The target is the electron transfer subunit of dihydroorotate dehydrogenase from Chloroflexota.

Target sequence: MSILHNEVGRAGSLVLPTPFPIRTVEIDNYRTKTFTLDLSLNAQPGQFVMAWLPRFDEKPFSLVSADPVTLMVTAVGPFTNLLHGMGPGDLLWIRGPFGKGYRLPDRVLRVAFVGGGYGVAPLLWLARAWRQKLKALTVIIGAGTAADLLYFNRFSALKKNEKGGSARIDLLTCTEDGSAGYAGRVTDLLADSLAPGEIDLVCACGPHGMLAAIDRLGHEQGVPRQLSWEAYMRCAVGICGSCELNGSVLCLDGPVLEHR

Starting binder, 92 residues: MSKERKRLLRILSFLLERNPDYTEEDKKKLESLSDEKLRRLFDFVKEAWDKAWEEIEKEAEKREDAEELAKWIQDQMGKPFLKFVLEKLNEI

Modelled complex:
Amino acid sequence: MSILHNEVGRAGSLVLPTPFPIRTVEIDNYRTKTFTLDLSLNAQPGQFVMAWLPRFDEKPFSLVSADPVTLMVTAVGPFTNLLHGMGPGDLLWIRGPFGKGYRLPDRVLRVAFVGGGYGVAPLLWLARAWRQKLKALTVIIGAGTAADLLYFNRFSALKKNEKGGSARIDLLTCTEDGSAGYAGRVTDLLADSLAPGEIDLVCACGPHGMLAAIDRLGHEQGVPRQLSWEAYMRCAVGICGSCELNGSVLCLDGPVLEHR
Amino acid sequence: MSKERKRLLRILSFLLERNPDYTEEDKKKLESLSDEKLRRLFDFVKEAWDKAWEEIEKEAEKREDAEELAKWIQDQMGKPFLKFVLEKLNEI
């Protein structure tokens, strides 16, 4: 009996790992690939899954999509290097979804998204999910160099496919070395975007230093933030406590935390 | 309700809700436990979870066939773990 049969391949939530074939692999840049799996989950933007390679390791990935499950994988260590060597038909073991995602508060119509590096992954899905509910969406993506900017083409495609009644999307880019877009940091662009007082909420995902700066800026401007924090994950179900960040257990309380 | 009590209830509810035999009566019992009993239940569950993963990793070393390993995980670790959690709730 194949484990790829319908009763295994379509799940609401998986506590223990189950194998699913990789359906497609798209190369995003010199060290990042986007994998789709033959799996659909009932999940929300900002939630994550645990990807397991038997006899090796298990790592968390924020979802780019849940139907089908789509993961952005940047080669940054032994696990992601091994995963980069895999292709269509190879099995990746999944459990999830886990965590709490982003939430659109009542009456919020004007939102900024800020993504650093591979933190753009959940923000692409969030943009697709919220665009019909917002009047305006400012997307700021940044990296150290132009070669490290991720998903610019995917956000551009979303902007080009604007419809009447959906949010106007303003897409801004920056690189710290100035090789593409604004020369500087995402927080410079965010500060400019916040100054007119026309942003009701900031949603962000990226490096801890970036998130800390966004939190400070949002606090100074009186703008609530929903920030997706990265921590070491083992159990993903709250038992082990290894995903603690500043008194929060990210598997339960996050990874997206609300800041006011 | 204390922060710790809320945390334990979230964890245990998450796991118990994945057992199809978990009833509204079981939920009421969970929510009525003293802090001491709730902590004790959590400790049993944590130990069982850690043991389940140890066994999964050992079986992965022995079972290179993904279909065999997936079936073993589903039949031998999923059911016994979920059954254990519910049984401990009823015993405690």
């Amino acid at each position: 009996m194949s484990i790829l049969h319908n009763e295994v391949g379509r799940a609401g939530s998986l506590v223990l790992p189950t194998p699913f074939p990789i359906r497609t692999v798209e190369i995003d840049n010199y060290r990042t690939k986007t994998f789709t799996l033959d799996l659909s989950l009932n999940a929300q933007p900002g939630q994550f899954v645990m990807a397991w390679l038997p006899r090796f390791d298990e790592k968390p990935f924020s979802l780019v999509s849940a139907d089908p499950v789509t993961l952005m994988v940047t080669a940054v260590g032994p696990f992601t290097n091994l995963l980069h060597g895999m292709g269509p038909g190879d099995l990746l073991w999944i459990r999830g979804p886990f965590g709490k995602g982003y939430r659109l508060p009542d009456r919020v119509l004007r939102v900024a998204f800020v993504g650093g590096g591979y933190g753009v992954a959940p923000l692409l899905w969030l943009a697709r999910a919220w665009r019909q509910k917002l009047k305006a969406l400012t997307v700021i993506i940044g990296a150290g160099t132009a070669a490290d900017l991720l998903y610019f083409n995917r956000f551009s495609a979303l902007k080009k496919n604007e419809k009447g009644g959906s949010a106007r999307i303003d897409l801004l880019t920056c690189t710290e070395d100035g090789s593409a877009g604004y020369a500087g940091r995402v927080t410079d662009l965010l500060a400019d975007s916040l100054a007119p007082g026309e942003i009701d909420l900031v949603c962000a995902c990226g490096p801890h230093g970036m998130l800390a700066a966004i939190d400070r800026l949002g606090h100074e401007q009186g703008v609530p933030r929903q920030l997706s924090w990265e921590a070491y994950m083992r159990c993903a179900v709250g038992i082990c406590g290894s995903c603690e960040l500043n008194g929060s257990v990210l598997c339960l309380d996050g990874p997206v935390l609300e800041h006011r | 309700m204390s922060k710790e009590r809320k945390r334990l209830l979230r964890i245990l509810s998450f796991l118990l809700e994945r057992n199809p035999d978990y009833t509204e009566e079981d939920k009421k019992k969970l929510e009525s436990l003293s802090d001491e009993k709730l902590r004790r239940l959590f400790d049993f569950v944590k130990e069982a979870w850690d043991k389940a993963w140890e066994e999964i990793e050992k079986e992965a070393e022995k079972r290179e066939d993904a279909e065999e390993l997936a079936k073993w995980i589903q039949d031998q670790m999923g059911k016994p773990f979920l059954k254990f959690v519910l049984e401990k709730l009823n015993e405690i």

All structures and binding outcomes here come from computation, not from experiment.

## Step 1: E61S and L69G

The prediction is that E61S with L69G greatly weakens binding, so the starting design remains the current lead. Leu69, in the binder's fourth helix, rests against the target's Trp52 and Trp93, whereas glycine only grazes Trp93. Ser61, in the third helix, keeps the glutamate's contact with target Arg55. Despite new contacts elsewhere, the likely cost lies at position 69, where glycine uncovers aromatic surface and may loosen the helix.

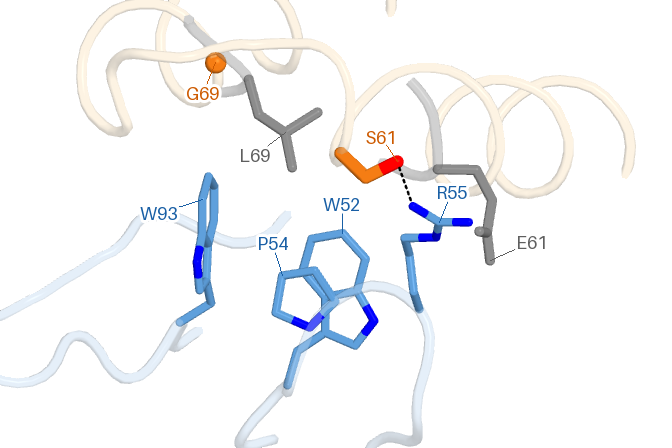
L69G and E61S near Trp52, Arg55 and Trp93, with old side chains gray, new ones orange and target residues blue. Throughout, dashed lines are the polar contacts of just the one model drawn; only those that persist from model to model count as bonds in the text.

## Step 2: I11V and A66P

What I11V and A66P produce in the model is essentially unaltered binding, and neither is kept. In the binder's first helix, Val11 retains the isoleucine's contacts with target Gly238 and Leu252 and adds Ile239. Pro66, in the fourth helix, settles against target Leu91, which alanine only brushes. These modest nonpolar adjustments bring no evident advantage.

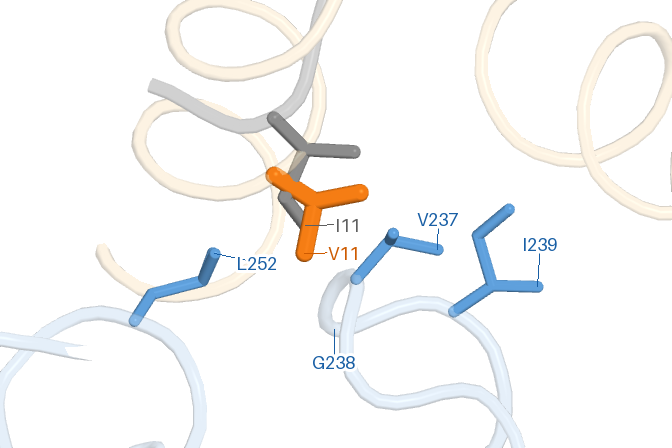
I11V beside the target's Gly238, Ile239 and Leu252.

## Step 3: K46F and A60E

Adding K46F and A60E to the binder is expected to make binding much weaker, and both are dropped. In the third helix, Phe46 extends the lysine's contact with target Ile239 to Cys240. Ala60 lies against target Trp52 and forms a backbone hydrogen bond to Arg55; glutamate keeps both, reaches Pro54 and adds hydrogen bonding to the Arg55 backbone.

Meanwhile, binder Leu69 loses target Trp52, and binder Arg10 loses target Leu252. The larger side chains may gain local contacts by displacing others, although their effects cannot be separated.

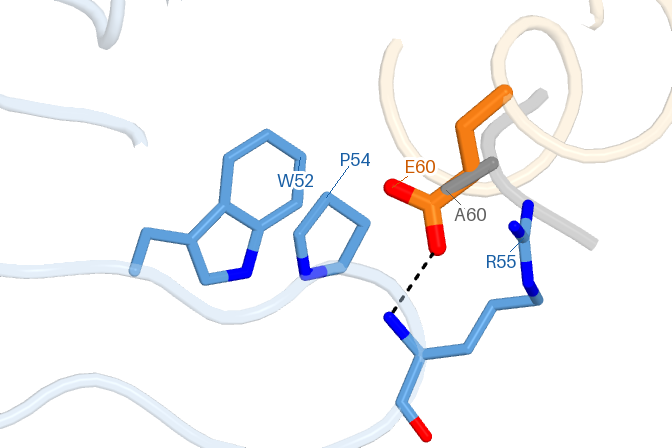
A60E among the target's Trp52, Pro54 and Arg55.

## Step 4: I11T and F14L

With I11T and F14L, affinity for the target will probably stay put, and the lead is unchanged. Thr11 gives up target Leu252 but hydrogen-bonds to the backbone of Gly238. One turn along the helix, Leu14 keeps the phenylalanine's contact with target Val237 and loses Phe98. The new polar bond may offset the lost packing, or neither may matter much.

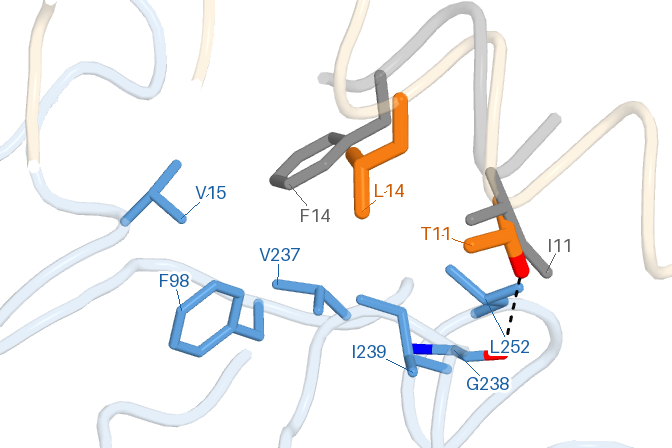
I11T and F14L near the target's Phe98, Val237, Gly238 and Leu252.

## Step 5: I11A and A52T

Set against the current lead, the variant with I11A and A52T is predicted to bind tighter, and it becomes the new lead. Ala11 still touches target Gly238 but no longer reaches Leu252. In the binder's third helix, Ala52 has no lasting contact, while threonine meets target Leu16. Binder Trp49 also gains target Arg95, and binder Lys46 slips away from target Ile239.

The threonine's methyl group may extend the packing around Leu16, or the smaller alanine may ease the fit against the Gly238 loop. Neither change can claim the gain alone.

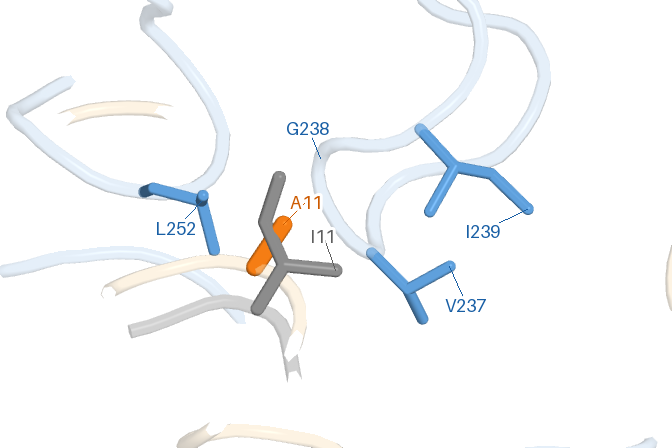
I11A facing the target's Val237, Gly238, Ile239 and Leu252.

## Step 6: R18N and D50Y

The model suggests that R18N with D50Y leaves binding about the same, so neither is retained. Arg18, in the binder's first helix, touches target Gly12 and Val15, and asparagine keeps only Val15. In the third helix, Asp50 has no persistent partner and tyrosine merely skims target Cys240. An aromatic ring probably offers little when so little of it meets the target.

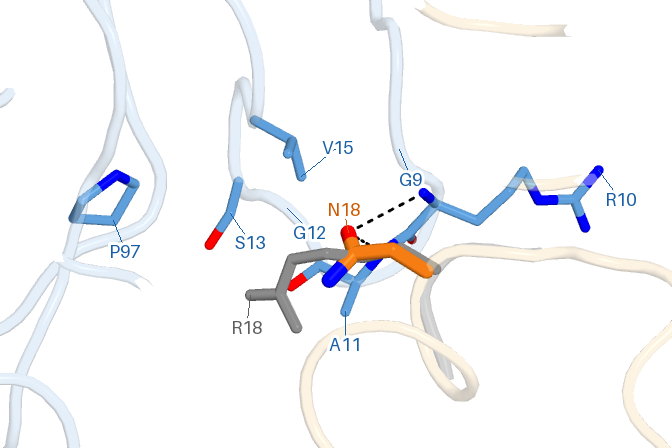
R18N near the target's Gly12, Ser13 and Val15.

## Step 7: A60V and A70L

What A60V and A70L produce is weaker predicted binding, and the lead stands. Val60 keeps the backbone hydrogen bond to target Arg55 but trades Trp52 for contacts with Pro54 and Arg55. In the fourth helix, Leu70 adds target Thr18 to the alanine's partners, Pro19 and Trp93. Either enlargement could be responsible, but this is the second setback involving a larger residue at binder position 60, which suggests that space there is limited.

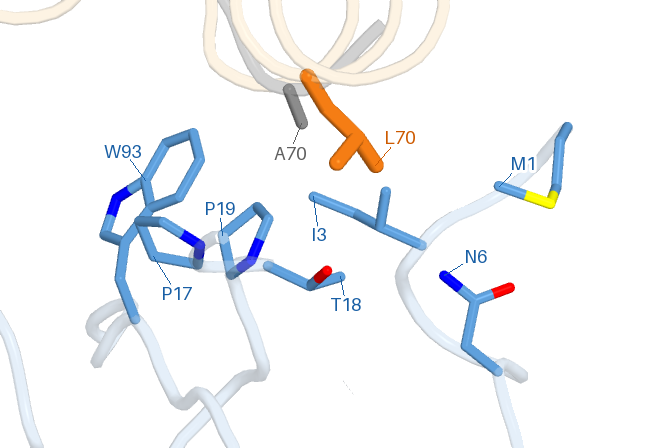
A70L beside the target's Thr18, Pro19 and Trp93.

## Step 8: F14M and L82Q

Introducing F14M and L82Q should make binding no different in the model, and both are set aside. Met14 covers the same target residues as the phenylalanine: Phe98, Val237 and Leu252. A flexible nonpolar chain apparently serves this patch as well as a ring. In the fourth helix, Gln82 loses the leucine's contact with target Gly12 and only just reaches Val15. Binder Arg18 shifts from target Gly12 toward Ser13, Pro97 and Phe98, with no net benefit.

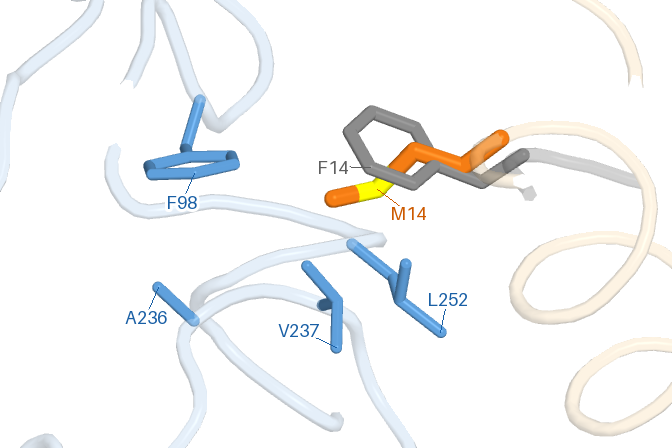
F14M against the target's Phe98, Val237 and Leu252.

## Step 9: K46V and E61Q

In the event of K46V and E61Q, predicted affinity holds steady, and the current lead stays. Val46 makes firmer contact with target Ile239 than the lysine does. Gln61 lies against target Arg55 just as the glutamate does, so a negative charge seems unnecessary at position 61, even beside an arginine.

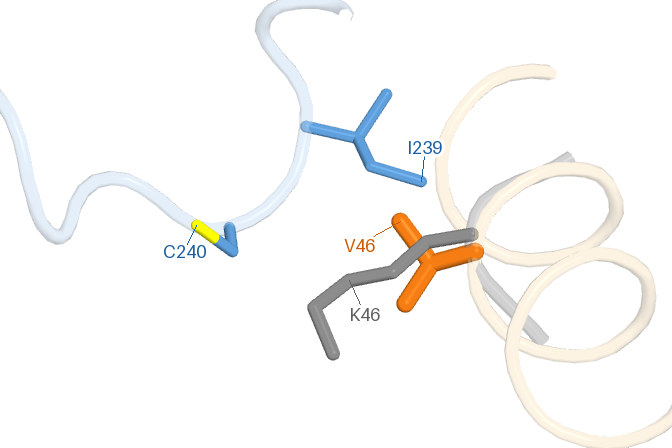
K46V next to the target's Ile239 and Cys240.

## Step 10: A66P and G78E

Compared with the current lead, the variant with A66P and G78E is expected to bind tighter, and both changes are carried forward. Pro66 again rests on target Leu91. Gly78, in the binder's fourth helix, hardly reaches target Leu16, but glutamate lies along Val15 and Leu16 and hydrogen-bonds to their backbone. Elsewhere, binder Arg7 gains a hydrogen bond to the backbone of target Ile239, while binder Trp49 loses target Arg95.

A carboxylate is a good acceptor for the exposed backbone NH groups of a loop, and glutamate also favors a helix more than glycine does. Since A66P brings no gain in step 2, G78E is the likelier source, although it is never tested alone.

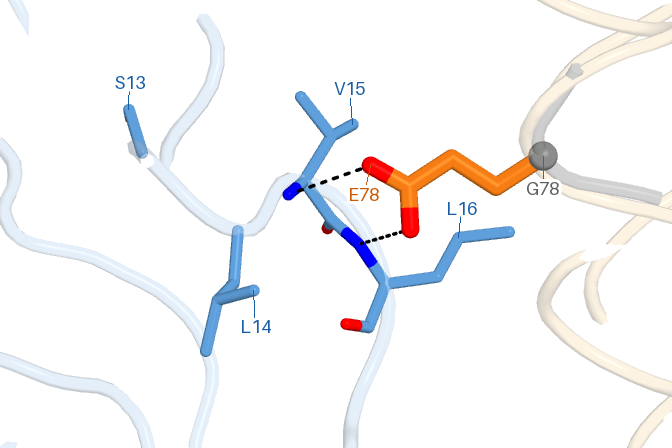
G78E alongside the target's Val15 and Leu16.

## Step 11: A60S and D75N

The expectation is that A60S with D75N leaves binding unchanged, and neither is adopted. Ser60 preserves both the contact with target Trp52 and the backbone hydrogen bond to Arg55, consistent with a site that accepts small residues. Binder position 75 makes no lasting contact as either aspartate or asparagine. Binder Arg7 loses its bond to target Ile239 at no apparent cost.

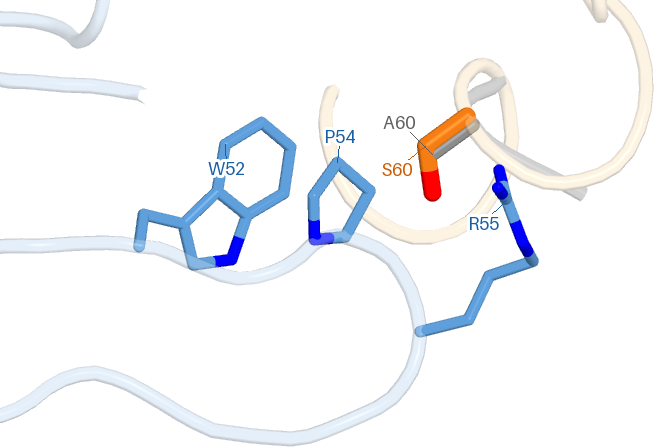
A60S near the target's Trp52, Pro54 and Arg55.

## Step 12: S2T and R18Q

What S2T and R18Q yield is much the same computed binding, so the lead is retained. Binder position 2, in the terminal loop, does not engage the target in either form. Gln18 keeps the arginine's contact with target Val15 and adds a hydrogen bond to the Ser13 backbone. Such a bond may do little more than replace one to water.

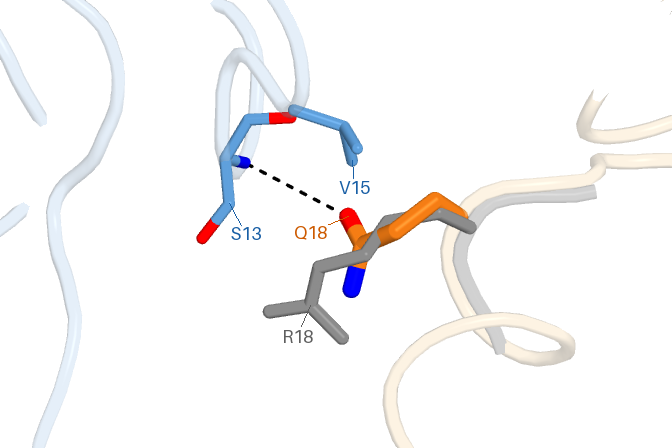
R18Q beside the target's Ser13 and Val15.

## Step 13: K6R and Q74S

Adding K6R and Q74S is predicted to make no real difference to binding, and neither is kept. Position 6, in the binder's first helix, stays positively charged and without a regular partner. In the fourth helix, serine gives up the faint contact of Gln74 with target Glu7 and Val8, which is probably too marginal to be missed.

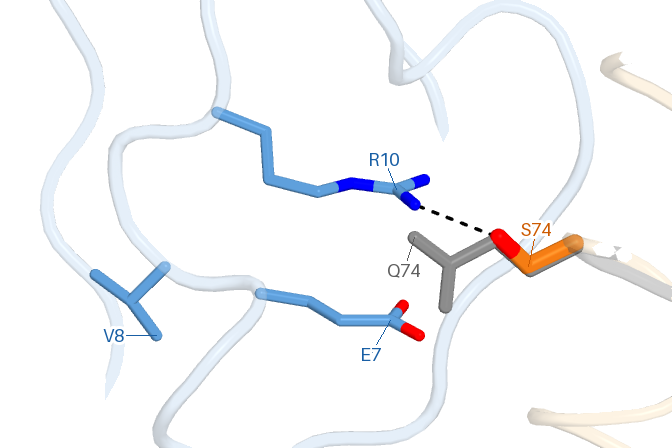
Q74S near the target's Glu7, Val8 and Arg10.

## Step 14: K6R and K71R

With K6R and K71R, affinity will probably stay where it is, and so does the lead. Neither binder position holds a contact with the target, before or after. Exchanging lysine for arginine preserves the charge and leaves the interface as it was.

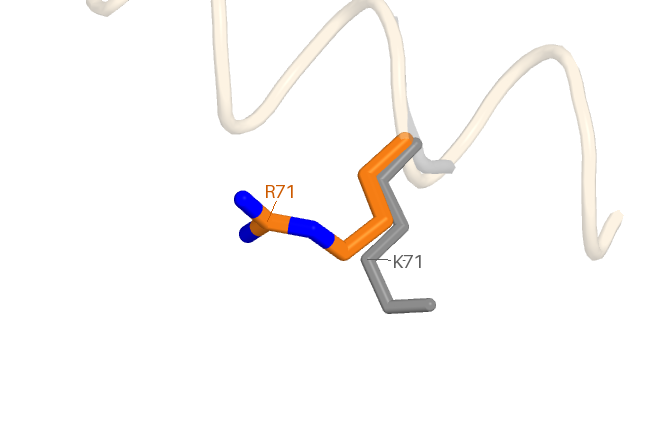
K71R, with no target residue close enough to be drawn.

## Step 15: F42K and E61A

The variant with F42K and E61A and the current lead are predicted to bind about equally, so neither change is retained. In the third helix, Lys42 meets target Ile239 as the phenylalanine does, presumably through its hydrocarbon stem. Binder Val45 also joins in at that isoleucine and may compensate for the missing ring. Ala61 nearly loses touch with target Arg55, a further sign that this side chain contributes little.

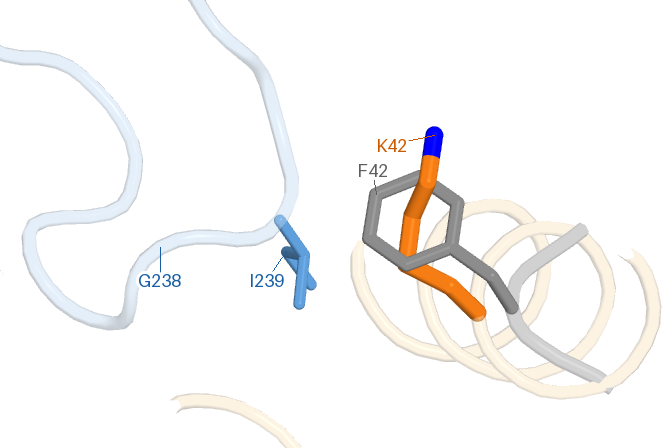
F42K next to the target's Gly238 and Ile239.

## Step 16: E61N and L69Y

The prediction is that E61N with L69Y weakens binding, and both are discarded. Asn61 makes only glancing contact with target Pro54, Arg55 and Trp93. Tyr69 keeps the leucine's contact with Trp93 and reaches target Pro19, but binder Ala70 loses both of those partners. Binder Leu15 also loses target Val237, while binder Glu57 gains target Trp52 and Arg55.

Because position 61 tolerates glutamine and alanine, the tyrosine is the stronger suspect, perhaps wedging the fourth helix out of place. Taken with step 1, this suggests that position 69 suits a side chain of intermediate size, although both tests also alter position 61.

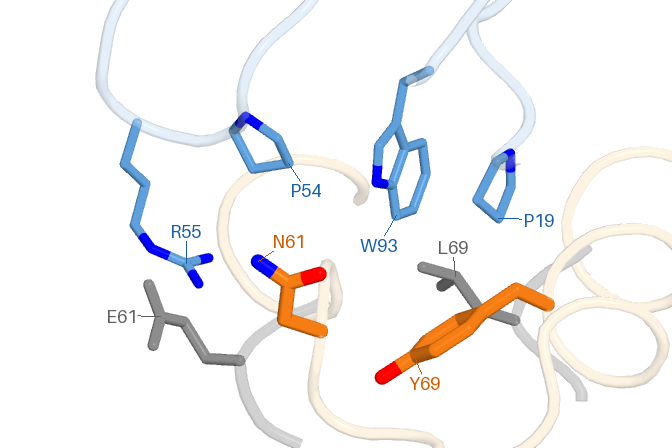
L69Y and E61N near the target's Pro19, Arg55 and Trp93, with the old binder laid onto the new pose.

## Step 17: E57D and A60S

What E57D and A60S produce is unaltered binding in the model, and neither is carried forward. In the third helix, Asp57 brushes target Trp52, where the glutamate has no lasting contact. Ser60 once more reproduces the alanine's interactions with target Trp52 and Arg55. Binder Trp53 loses target Glu58 without an evident penalty.

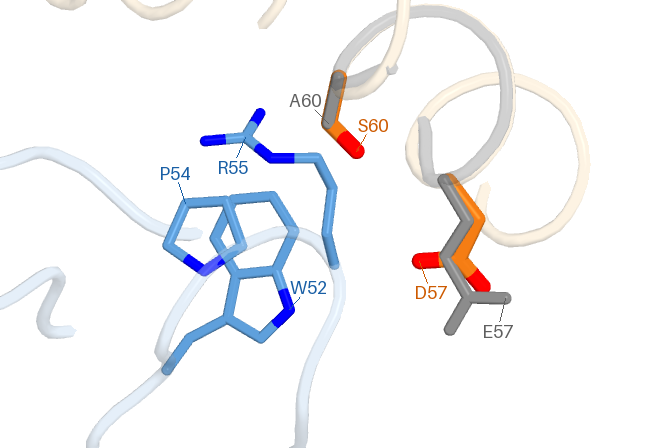
A60S and E57D near the target's Trp52, Pro54 and Arg55.

## The resulting design

The best design is the lead from step 10, carrying I11A, A52T, A66P and G78E. It is predicted to bind more tightly than the starting design, and its interface is modelled with confidence.

Final sequence: MSKERKRLLRALSFLLERNPDYTEEDKKKLESLSDEKLRRLFDFVKEAWDKTWEEIEKEAEKREDPEELAKWIQDQMEKPFLKFVLEKLNEI

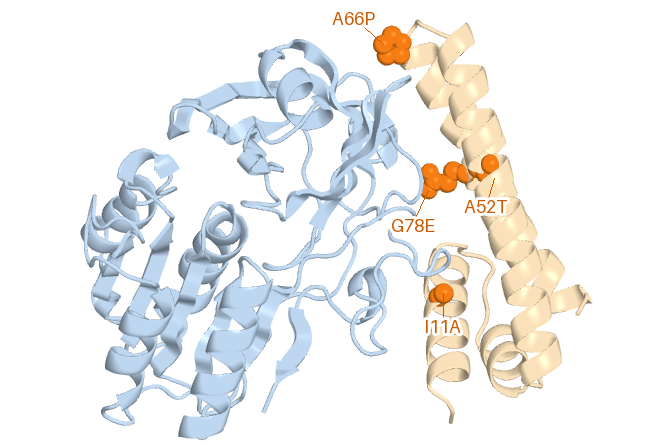
The whole final complex, with the target pale blue, the binder pale orange and the side chains that differ from the start as orange spheres.

## What this target wants

The predictions favor a largely nonpolar interface built around the binder's third helix. Binder Trp49 spans target Val15, Leu16, Cys235, Val237 and Ile239, while binder Trp53 meets target Leu16, Pro17, Trp52, Glu58 and Arg95. Binder Ile56 and Ile73 both cover target Leu16 and Trp52. These four positions are never varied, so their importance is inferred from contacts alone, as is that of the salt bridge from binder Arg10 to target Asp253.

Around this core, the predictions favor alanine or serine at binder position 60, and leucine at 69 with alanine at 70 against target Trp93. Position 14 accepts phenylalanine, methionine or leucine beside target Val237. The predicted gains come with alanine at 11 paired with threonine at 52, and with proline at 66 paired with glutamate at 78, which engages the backbone of target Val15 and Leu16.

The changes to avoid, each seen only as part of a pair, are larger residues at binder positions 60 and 70, glycine or tyrosine at 69, and possibly phenylalanine at 46. Positions 18, 42 and 61 appear tolerant, and substitutions away from the target bring no predicted gain. Extra contacts alone are a poor guide, since several arrive with weaker predicted binding and the loss of packing elsewhere.